The target was the molybdopterin synthase sulfur carrier subunit from Chloroflexota, a small protein of the family that supplies sulfur for making the molybdenum cofactor.

Target sequence: MKITLLFFATLRSLTGLKSLEVELPPGSRVADLKKWVADRYPDVAPALVETVLISVNREYAEDGDPIPDGAEIALFPPVSGG

The starting design was an antibody Fv, with a heavy chain (HC) and a light chain (LC), each numbered sequentially along the chain shown.

Starting design: VH: QVQLQESGPGLVKPSETLSLTCTVSGGSISRRSYLLGWIRQPPGKGLEWIGSIIYGVGTYYNPSLKSRVTISVDTSKNQFSLKMNSMTAADTAVYYCARGKVKVDTTDPPSFSSNIDYWGQGTLVTVSS VL: QSALTQPPSVSGAPGQRVAISCTGSSAKIGGDNPVHWYQQLPRTAPKLLIYGNDKRPSGVPDRFSGSQSGTSASLVITGLQPEDEADYFCQSNESGSYRMVFGTGTKVTVL

A model of the two together, with the target as the first chain:
């Protein structure tokens, strides 16, 4: 299945990309994508991957959530508002 | 379906700490797509956002209140809470707890927004000696 | 503190059309900052009336509609009914933060 992956803030600097099309096995979950990113972009530290916020089709998602085919997935580094 | 209920004291003395709890029934508070908020309304006046928490994402406060406000979550009780220190007469208001739906716009730079789709019924807090 | 600006009051006879404006800076209205609207009946909690500029939750009559253009949003009530007499608040978020921003509120009076 194909998805569009978007990088924001420091993740753009660390990957050198604003966006990327990725092919994932059908039935992949958010956690699987996080592992894929950590494997392919060594400048993104494992600790950062563990804390990254992820949206799927403009809604914040959690590691166990399924990824729909054709999804837009965005990665944000954690940001404290207070 | 989803219901929010504030609980806590209706009367607080000046300089004391307000402590309110919101109990949520019929819905979750631990999804990252939900914003949990506190809003107050002085009698006869408008709505003022106090602060919000998105579980697993972050906690956000009105800058004018930030030094005296703490919001926390207890997922085991499906509750979230407000503490506000150093209460004065100006803090007399109806206090509402709220749950909203978070939307993330993936523009450059990204944008984040939330409505409020569920409100508690409100609890009047009076600050008086 | 920067609230969204609303007129303090509007009025109309039953069956008429009223409109409530909501204005703010470009950091608060426009682009990626949708406007939401709440109806507050006397002595009750606010209720979501319009979200995402122009969407109605289930149960909200189609005589309520919302729109957004530039740095302004508008709530329109057509076919005004006595039960529409309430306070109405707009709400958005400020760009670059998770801050909620409420409008100053508008009292609708049905004549």
């Amino acid at each position: 299945m194909k998805i569009t992956l978007l990088f924001f803030a420091t993740l753009r600097s660390l990957t050198g990309l604003k966006s990327l099309e990725v092919e994932l096995p059908p039935g992949s979950r958010v956690a699987d994508l996080k592992k894929w990113v950590a494997d392919r972009y060594p400048d993104v530290a494992p600790a950062l991957v563990e804390t990254v916020l992820i949206s799927v089709n403009r809604e914040y998602a959690e590691d166990g959530d399924p990824i729909p085919d054709g999804a837009e997935i965005a990665l944000f580094p954690p940001v404290s508002g207070g | 379906q989803v219901q929010l209920q504030e609980s806590g004291p209706g009367l607080v003395k000046p300089s004391e700490t307000l402590s309110l709890t919101c109990t949520v029934s019929g819905g979750s508070i631990s999804r990252r797509s939900y914003l949990l908020g506190w809003i107050r309304q002085p009698p006869g006046k408008g709505l003022e956002w106090i602060g919000s928490i998105i579980y697993g994402v972050g906690t956000y406060y009105n800058p004018s209140l930030k030094s005296r406000v703490t919001i926390s979550v207890d997922t085991s009780k499906n509750q979230f809470s407000l503490k506000m220190n150093s209460m004065t007469a100006a803090d007399t208001a109806v206090y509402y707890c709220a749950r909203g739906k978070v939307k993330v716009d993936t523009t450059d730079p990204p944008s984040f927004s939330s409505n409020i789709d569920y409100w508690g019924q409100g609890t009047l807090v009076t600050v008086s000696s | 503190q920067s609230a969204l600006t609303q007129p303090p009051s509007v009025s109309g006879a039953p069956g008429q059309r009223v409109a409530i404006s909501c204005t703010g800076s470009s950091a608060k209205i426009g682009g990626d900052n949708p406007v939401h609207w709440y109806q507050q009946l006397p002595r009750t909690a606010p209720k979501l009336l319009i979200y995402g500029n122009d969407k109605r939750p289930s149960g909200v009559p189609d005589r309520f509609s919302g729109s957004q253009s530039g740095t302004s949003a508008s709530l329109v009530i057509t076919g005004l009914q006595p039960e529409d007499e309430a306070d109405y608040f707009c709400q958005s978020n400020e760009s670059g933060s998770y801050r909620m921003v409420f409008g100053t509120g508008t009292k609708v009076t049905v004549l």

Every pose and every verdict below came from computation on modeled complexes, and nothing was measured at the bench.

In the model, the starting design sat on the target almost entirely through its heavy chain. Target Y60, in a loop, was the hub: HC R32 (CDR-H1), V57 (CDR-H2), and V102, V104 and F112 (all CDR-H3) packed against it. The long CDR-H3 also reached a greasy strand surface, where HC P110 lay on target F8 and F76. Charged pairs ringed this core: HC R31 with target D65, K101 with E59, D105 with R58, and D108 with R12. HC T106 hydrogen-bonded to target E72. No LC residue made a listed contact.

Each mutant below was built on the incumbent, the best design so far, and compared with it.

## Trial 1: HC D105N + P110I, LC Y98H + R99A

This mutant, with two swaps in CDR-H3 and two in CDR-L3, was more likely to bind than the starting design, by the model, and became the incumbent. HC D105 had paired with target R58, and N105 made no steady contact. HC I110 kept P110's packing on target F8 and F76. Neither LC position touched the target steadily before or after. Losing a salt bridge doesn't explain a gain; isoleucine's larger greasy surface against F8 and F76 may have helped, but the four swaps were not separated.

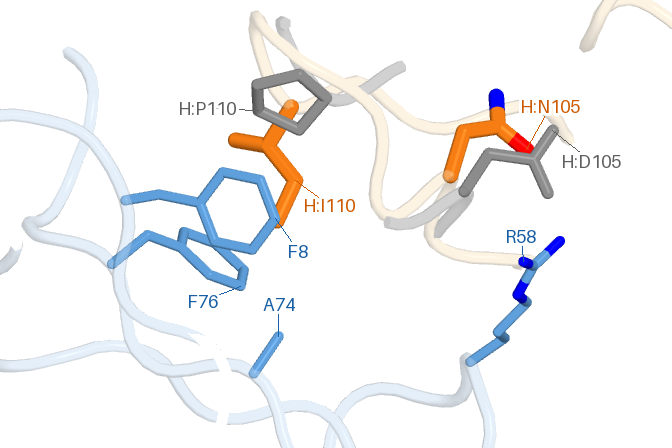
HC P110I and D105N, with target F8, R58, A74 and F76; the old side chains are gray, the new ones orange and the target's residues blue. Dashes in these pictures mark polar contacts in a single prediction; some don't hold up in repeat predictions, and the text doesn't count them.

## Trial 2: HC R32Q + V57L + K101S + V102K

The prediction put this mutant far behind the incumbent, which stayed in place. The swaps spanned all three heavy-chain CDRs. In the incumbent, HC R32 packed on target Y60 and E62, V57 on L53 and Y60, and V102 on Y60, while K101 formed a salt bridge with E59. The model could not place the mutant reliably, so its new contacts can't be read. One plausible factor is charge: R32Q and K101S both removed positive charge facing acidic target residues.

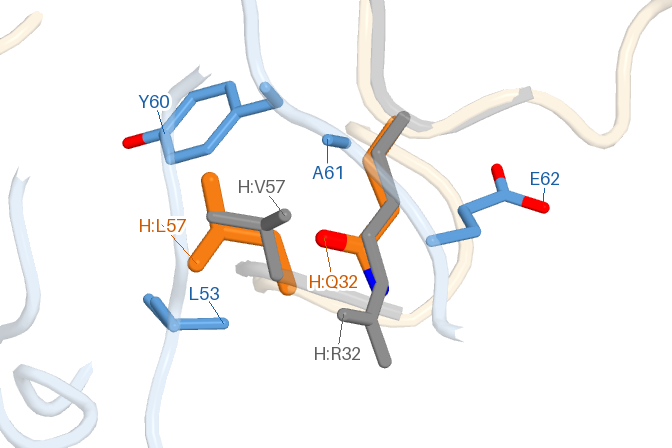
HC R32Q and V57L, with the mutant laid onto the earlier design's pose, near target L53, Y60, A61 and E62.

## Trial 3: HC K101R + T107G + D117E, LC S95D

Here the mutant ranked worse, and the incumbent was kept. HC R101 preserved the salt bridge with target E59, as expected when one positive side chain replaces another. HC position 107 only grazed target F8 either way, and neither HC 117, also in CDR-H3, nor LC 95, in CDR-L3, had a steady contact. Elsewhere HC P109 gained packing on target F8 and F76, while HC V104 lost its packing on S55 and E59, and R31 its packing on E62. These mixed shifts don't clearly explain the result.

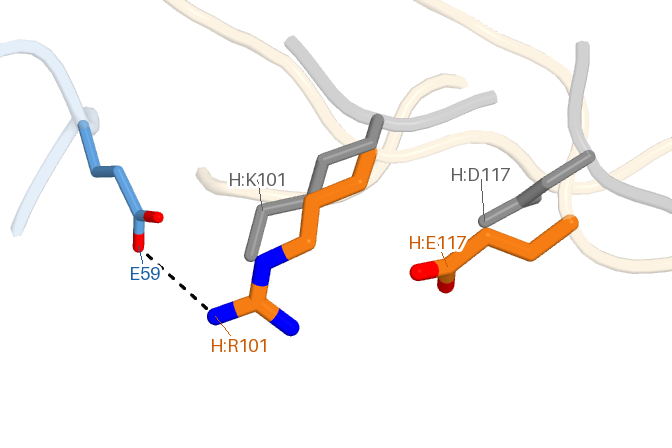
HC K101R and D117E, with target E59.

## Trial 4: HC Y60H + T106V + D108L + F112S

This mutant was less likely to bind than the incumbent, by the model, and was set aside. In CDR-H2, HC H60 still packed on target G81. The larger changes were in CDR-H3: T106 lost its hydrogen bond to target E72 as V106 packed on F8, R58 and A74, D108 gave up its salt bridge with R12 for packing on F8, and S112 lost even the light touch F112 had on Y60. Trading polar partners for greasy contact may have cost more than it returned.

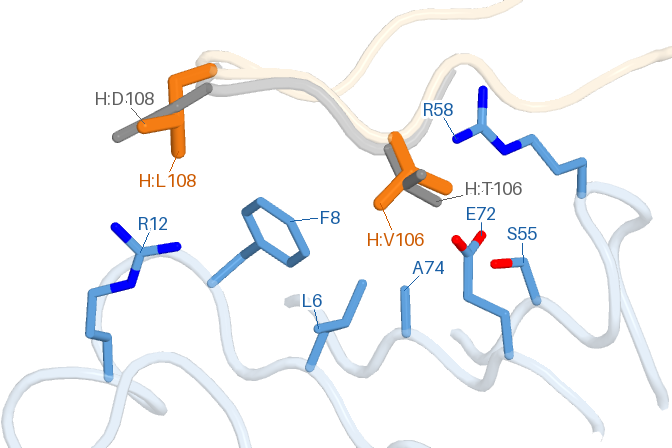
HC T106V and D108L, with target L6, F8, R12, S55, R58, E72 and A74.

## Trial 5: HC R32I + T106M

Predicted to bind more weakly, this mutant left the incumbent unchanged. In CDR-H1, HC I32 kept the packing on target Y60 and E62, added A61, and retained the backbone hydrogen bond to E62. In CDR-H3, M106 packed on target F8, R58 and A74 but lost T106's hydrogen bond to E72. Both swaps put uncharged, greasy side chains near acidic target residues, a likely mismatch in polarity, though the pair can't be split.

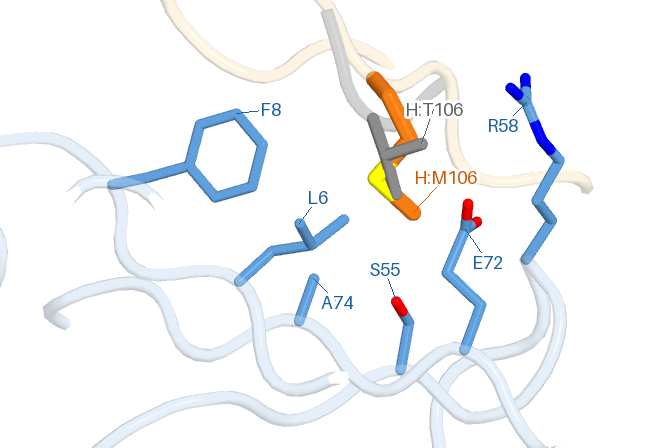
HC T106M, with target L6, F8, S55, R58, E72 and A74.

## Trial 6: HC Y60H + V102T + K103Y + I110L

The mutant scored far below the incumbent, which remained. HC H60 and T102 were left with only slight contacts, where Y60 had packed on target G81 and V102 on target Y60. Y103 moved from target R58 to E59. L110 packed on target V79 instead of F8 and F76, and HC R31 lost its salt bridge with E62. Leucine and isoleucine are equally greasy, so the difference at 110 may be one of shape, but several contacts moved at once.

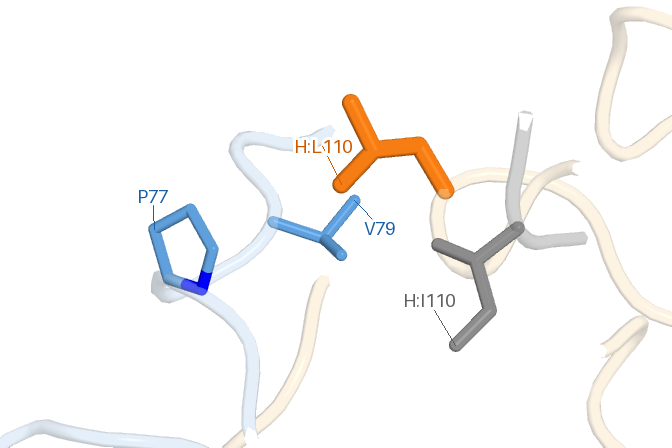
HC I110L, with the old binder laid onto the new pose, near target P77 and V79.

## Trial 7: HC R31S + R32F + S33T + K101V

By the model, this mutant was much less likely to bind, and the incumbent stood. HC R31 had formed salt bridges with target E62 and D65; S31 merely brushed E62. F32 still packed on target Y60 and E62 but lost the backbone hydrogen bond to E62. T33 touched Y60 as lightly as S33 had, and V101 lost the salt bridge with E59. Three positive charges disappeared opposite an acidic stretch of the target, which probably accounts for some of the drop.

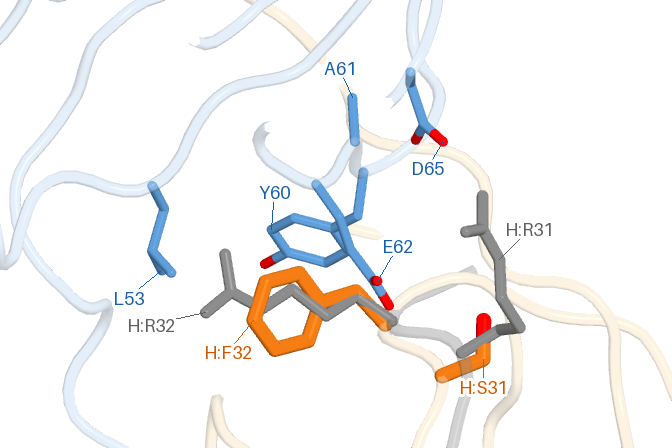
HC R32F and R31S, with target L53, Y60, A61, E62 and D65.

## Trial 8: HC T106P + F112Y

A large drop in predicted binding kept the incumbent in place. HC P106 packed on target R58 but could not replace T106's hydrogen bond to E72, and D108 lost its salt bridge with R12. Y112 touched target Y60 no more firmly than F112 had. A new salt bridge between HC K103 and target E59 did not make up the difference. The loss of a polar side chain at 106 is a reasonable part of the explanation.

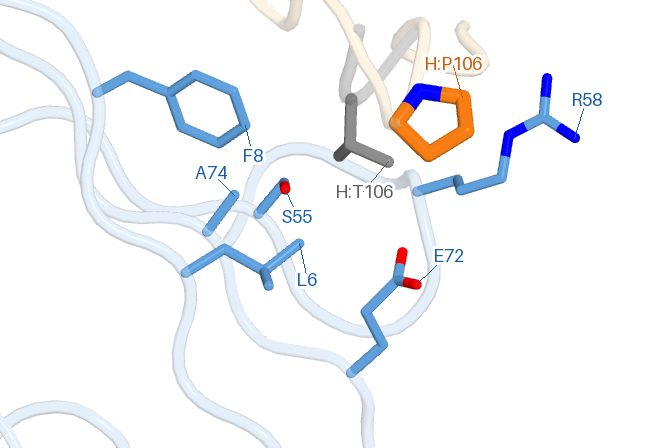
HC T106P, with target L6, F8, S55, R58, E72 and A74.

## Trial 9: HC S33R + V104P

This mutant came out far behind in the prediction, so the incumbent carried on. In CDR-H1, HC R33 gained a salt bridge with target E59. In CDR-H3, V104 had packed on target S55, R58, E59, Y60 and F76 and shared a backbone-to-backbone hydrogen bond with R58; P104 lost that bond and the packing on S55 and F76. T106 also lost its hydrogen bond to E72. The lost contacts around 104 probably outweighed the added charge pair.

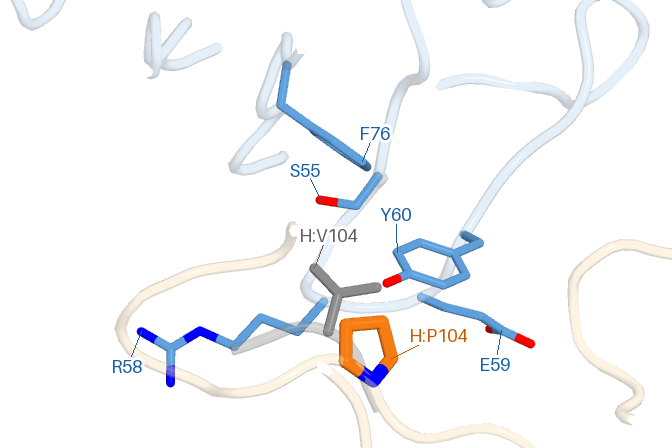
HC V104P, with target S55, R58, E59, Y60 and F76.

## Trial 10: HC K103R + T106N + T107D + F112H

Again the mutant ranked far worse, and the incumbent was retained. All four swaps were in CDR-H3. HC R103 sat by target R58 just as K103 had, like charge near like. N106 kept the hydrogen bond to E72 and added one to S55, while D107 lost a faint touch on F8 and H112 still only grazed Y60. Elsewhere V104 lost packing on F76, I110 on F8, and D108 its salt bridge with R12. The loosened greasy packing may matter, since the local polar contacts had improved.

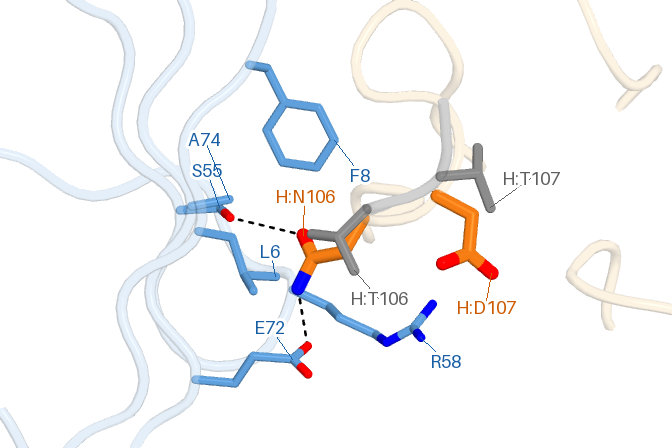
HC T106N and T107D, with target L6, F8, S55, R58, E72 and A74.

## Trial 11: HC Y60L + K103M + T106V + F112L

The model saw next to no difference between this mutant and the incumbent, which therefore stayed. HC L60 lost the packing on target G81, M103 barely met R58, and V106 exchanged the hydrogen bond to E72 for packing on L6 and E72. Against those losses, L112 packed properly on target Y60, where F112 had only skimmed it. Gains and losses may have roughly cancelled.

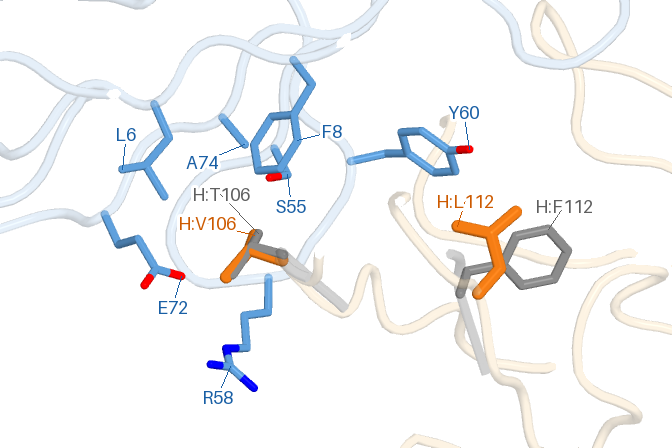
HC T106V and F112L, with target L6, F8, S55, R58, Y60, E72 and A74.

## Trial 12: HC Y61M + F112I

Predicted to bind more tightly, this mutant became the incumbent. HC position 61, in CDR-H2, had no steady target contact before or after. In CDR-H3, I112 packed on target Y60, which F112 had barely reached, while V104 lost its packing on E59. An aliphatic side chain against the tyrosine ring is the likeliest source of the gain, though Y61M was not tested alone.

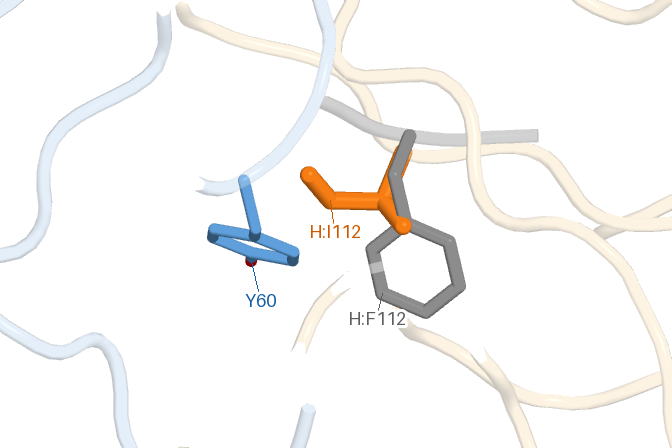
HC F112I, with target Y60.

## Trial 13: HC I54V + P109E

This mutant ranked better and took over as the incumbent. HC V54, in CDR-H2, packed on target Y60, where I54 had barely touched it, and E109, in CDR-H3, lightly met F8. Nearby, HC Y60 gained packing on target S80, and P63 on G82. Yet R31 and K101 lost their salt bridges with target E62 and E59. The smaller valine may have allowed a closer fit on Y60, but the contacts explain the gain only in part.

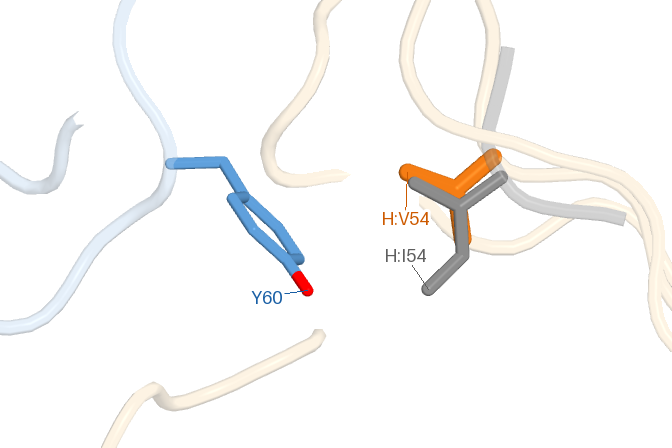
HC I54V, with target Y60.

## Trial 14: HC R32N + V102E

The mutant fell far below the incumbent in the ranking and went no further. HC R32's side chain had hydrogen-bonded to the backbone of target A61; N32 kept the packing on Y60 and E62 but not that bond. E102 packed on target Y60 and gained a hydrogen bond to it. HC V104 also lost packing on R58. Removing a positive charge beside E62, while adding a negative one nearby, probably suited this acidic stretch poorly.

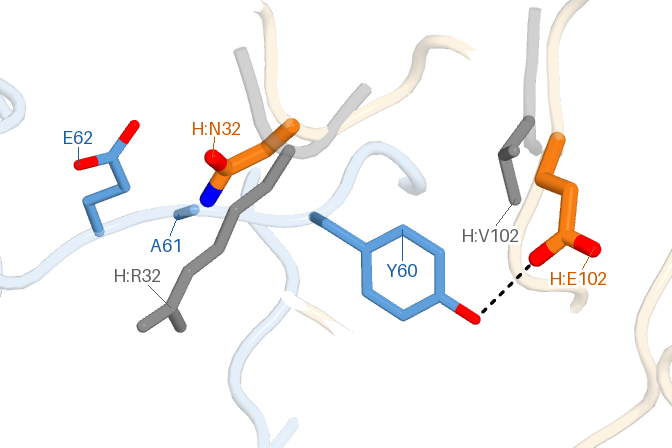
HC R32N and V102E, with target Y60, A61 and E62.

## Trial 15: HC V104I + T106S

Much weaker binding was predicted, and the incumbent held. Both swaps were small and in CDR-H3. HC I104 kept all of V104's contacts, including the backbone pairing with target R58, and added E59. S106 still packed on F8 and bonded to E72 but lost the hydrogen bond to R58, and I112 lost its packing on Y60. Extra bulk at 104 may have disturbed its neighbors, but the visible losses look modest beside so large a drop.

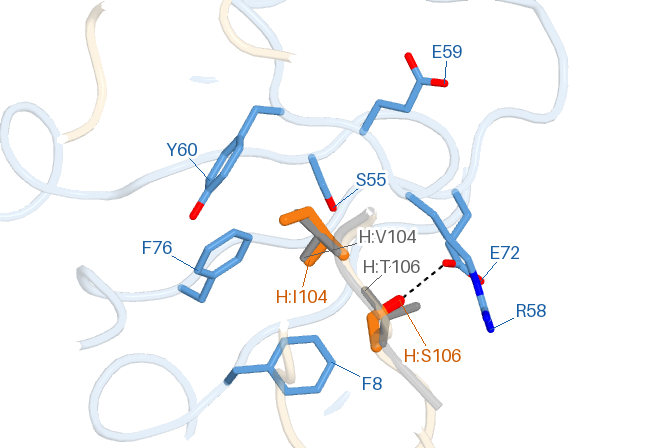
HC V104I and T106S, with target F8, S55, R58, E59, Y60, E72 and F76.

## Trial 16: HC E109P + I110P, LC G30I + H98R

This mutant was far less likely to bind, by the model, and the incumbent was kept. HC P109 lost a faint touch on target F8, and P110 kept F76 but not F8. LC I30, in CDR-L1, met nothing, as G30 had. In the incumbent, LC H98 now hydrogen-bonded to target Y60, packed on Y60 and V79, and paired backbone to backbone with S80; R98 only brushed V79, S80 and G81. Losing that anchor is a likely contributor, alongside the thinner packing at HC 110.

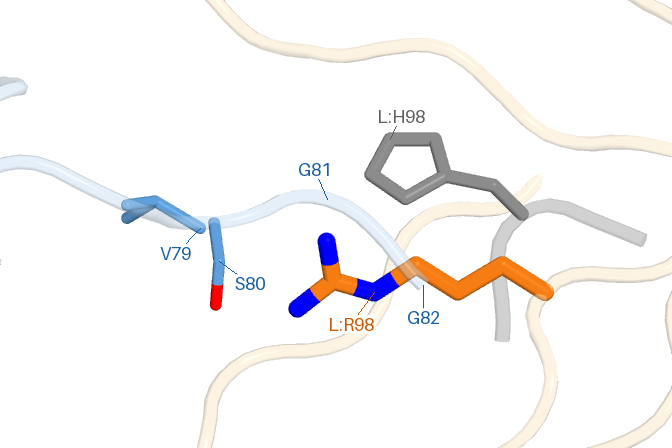
LC H98R, with the old binder laid onto the new pose, near target V79, S80, G81 and G82.

## The design that came through

The best design was the mutant from trial 13, predicted to be far more likely to bind than the starting design. It carried HC I54V, Y61M, D105N, P109E, P110I and F112I, with LC Y98H and R99A.

Final design: VH: QVQLQESGPGLVKPSETLSLTCTVSGGSISRRSYLLGWIRQPPGKGLEWIGSIVYGVGTYMNPSLKSRVTISVDTSKNQFSLKMNSMTAADTAVYYCARGKVKVNTTDEISISSNIDYWGQGTLVTVSS VL: QSALTQPPSVSGAPGQRVAISCTGSSAKIGGDNPVHWYQQLPRTAPKLLIYGNDKRPSGVPDRFSGSQSGTSASLVITGLQPEDEADYFCQSNESGSHAMVFGTGTKVTVL

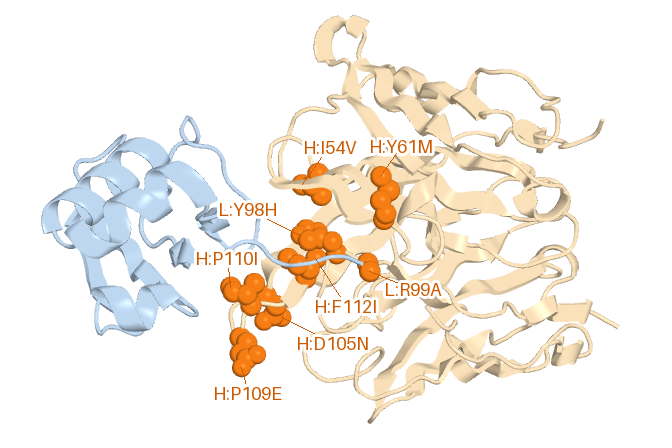
The whole final complex, with the target pale blue, the binder pale orange and the side chains that differ from the start shown as orange spheres.

## What this target wants from a binder

The predictions favored a heavy chain gathered around target Y60, with compact aliphatic side chains at HC 54, 57, 102, 104 and 112. At 112, isoleucine came with a gain and leucine with no change, while serine, tyrosine and histidine all appeared in losing mutants. At 104, both proline and isoleucine came with large losses, which favors keeping valine. At 102, lysine, threonine and glutamate fared no better.

HC 110 needs a greasy side chain for target F8 and F76. Isoleucine arrived with a gain; leucine and a return to proline came with large losses, always among other swaps.

HC 32 is best left as arginine, facing Y60 and E62: glutamine, isoleucine, phenylalanine and asparagine all sat in losing mutants. HC 106 favors threonine, which can both pack on F8 and hydrogen-bond to R58 and E72. None of its replacements came out ahead, though valine once broke even in company.

On the light chain, histidine at 98 appears useful beside Y60 and the target's tail, and arginine there is best avoided. Salt bridges deserve less faith: those from HC D105, R31 and K101 vanished in mutants that ranked better. Since nearly every trial mixed several swaps, these are leanings to test one position at a time.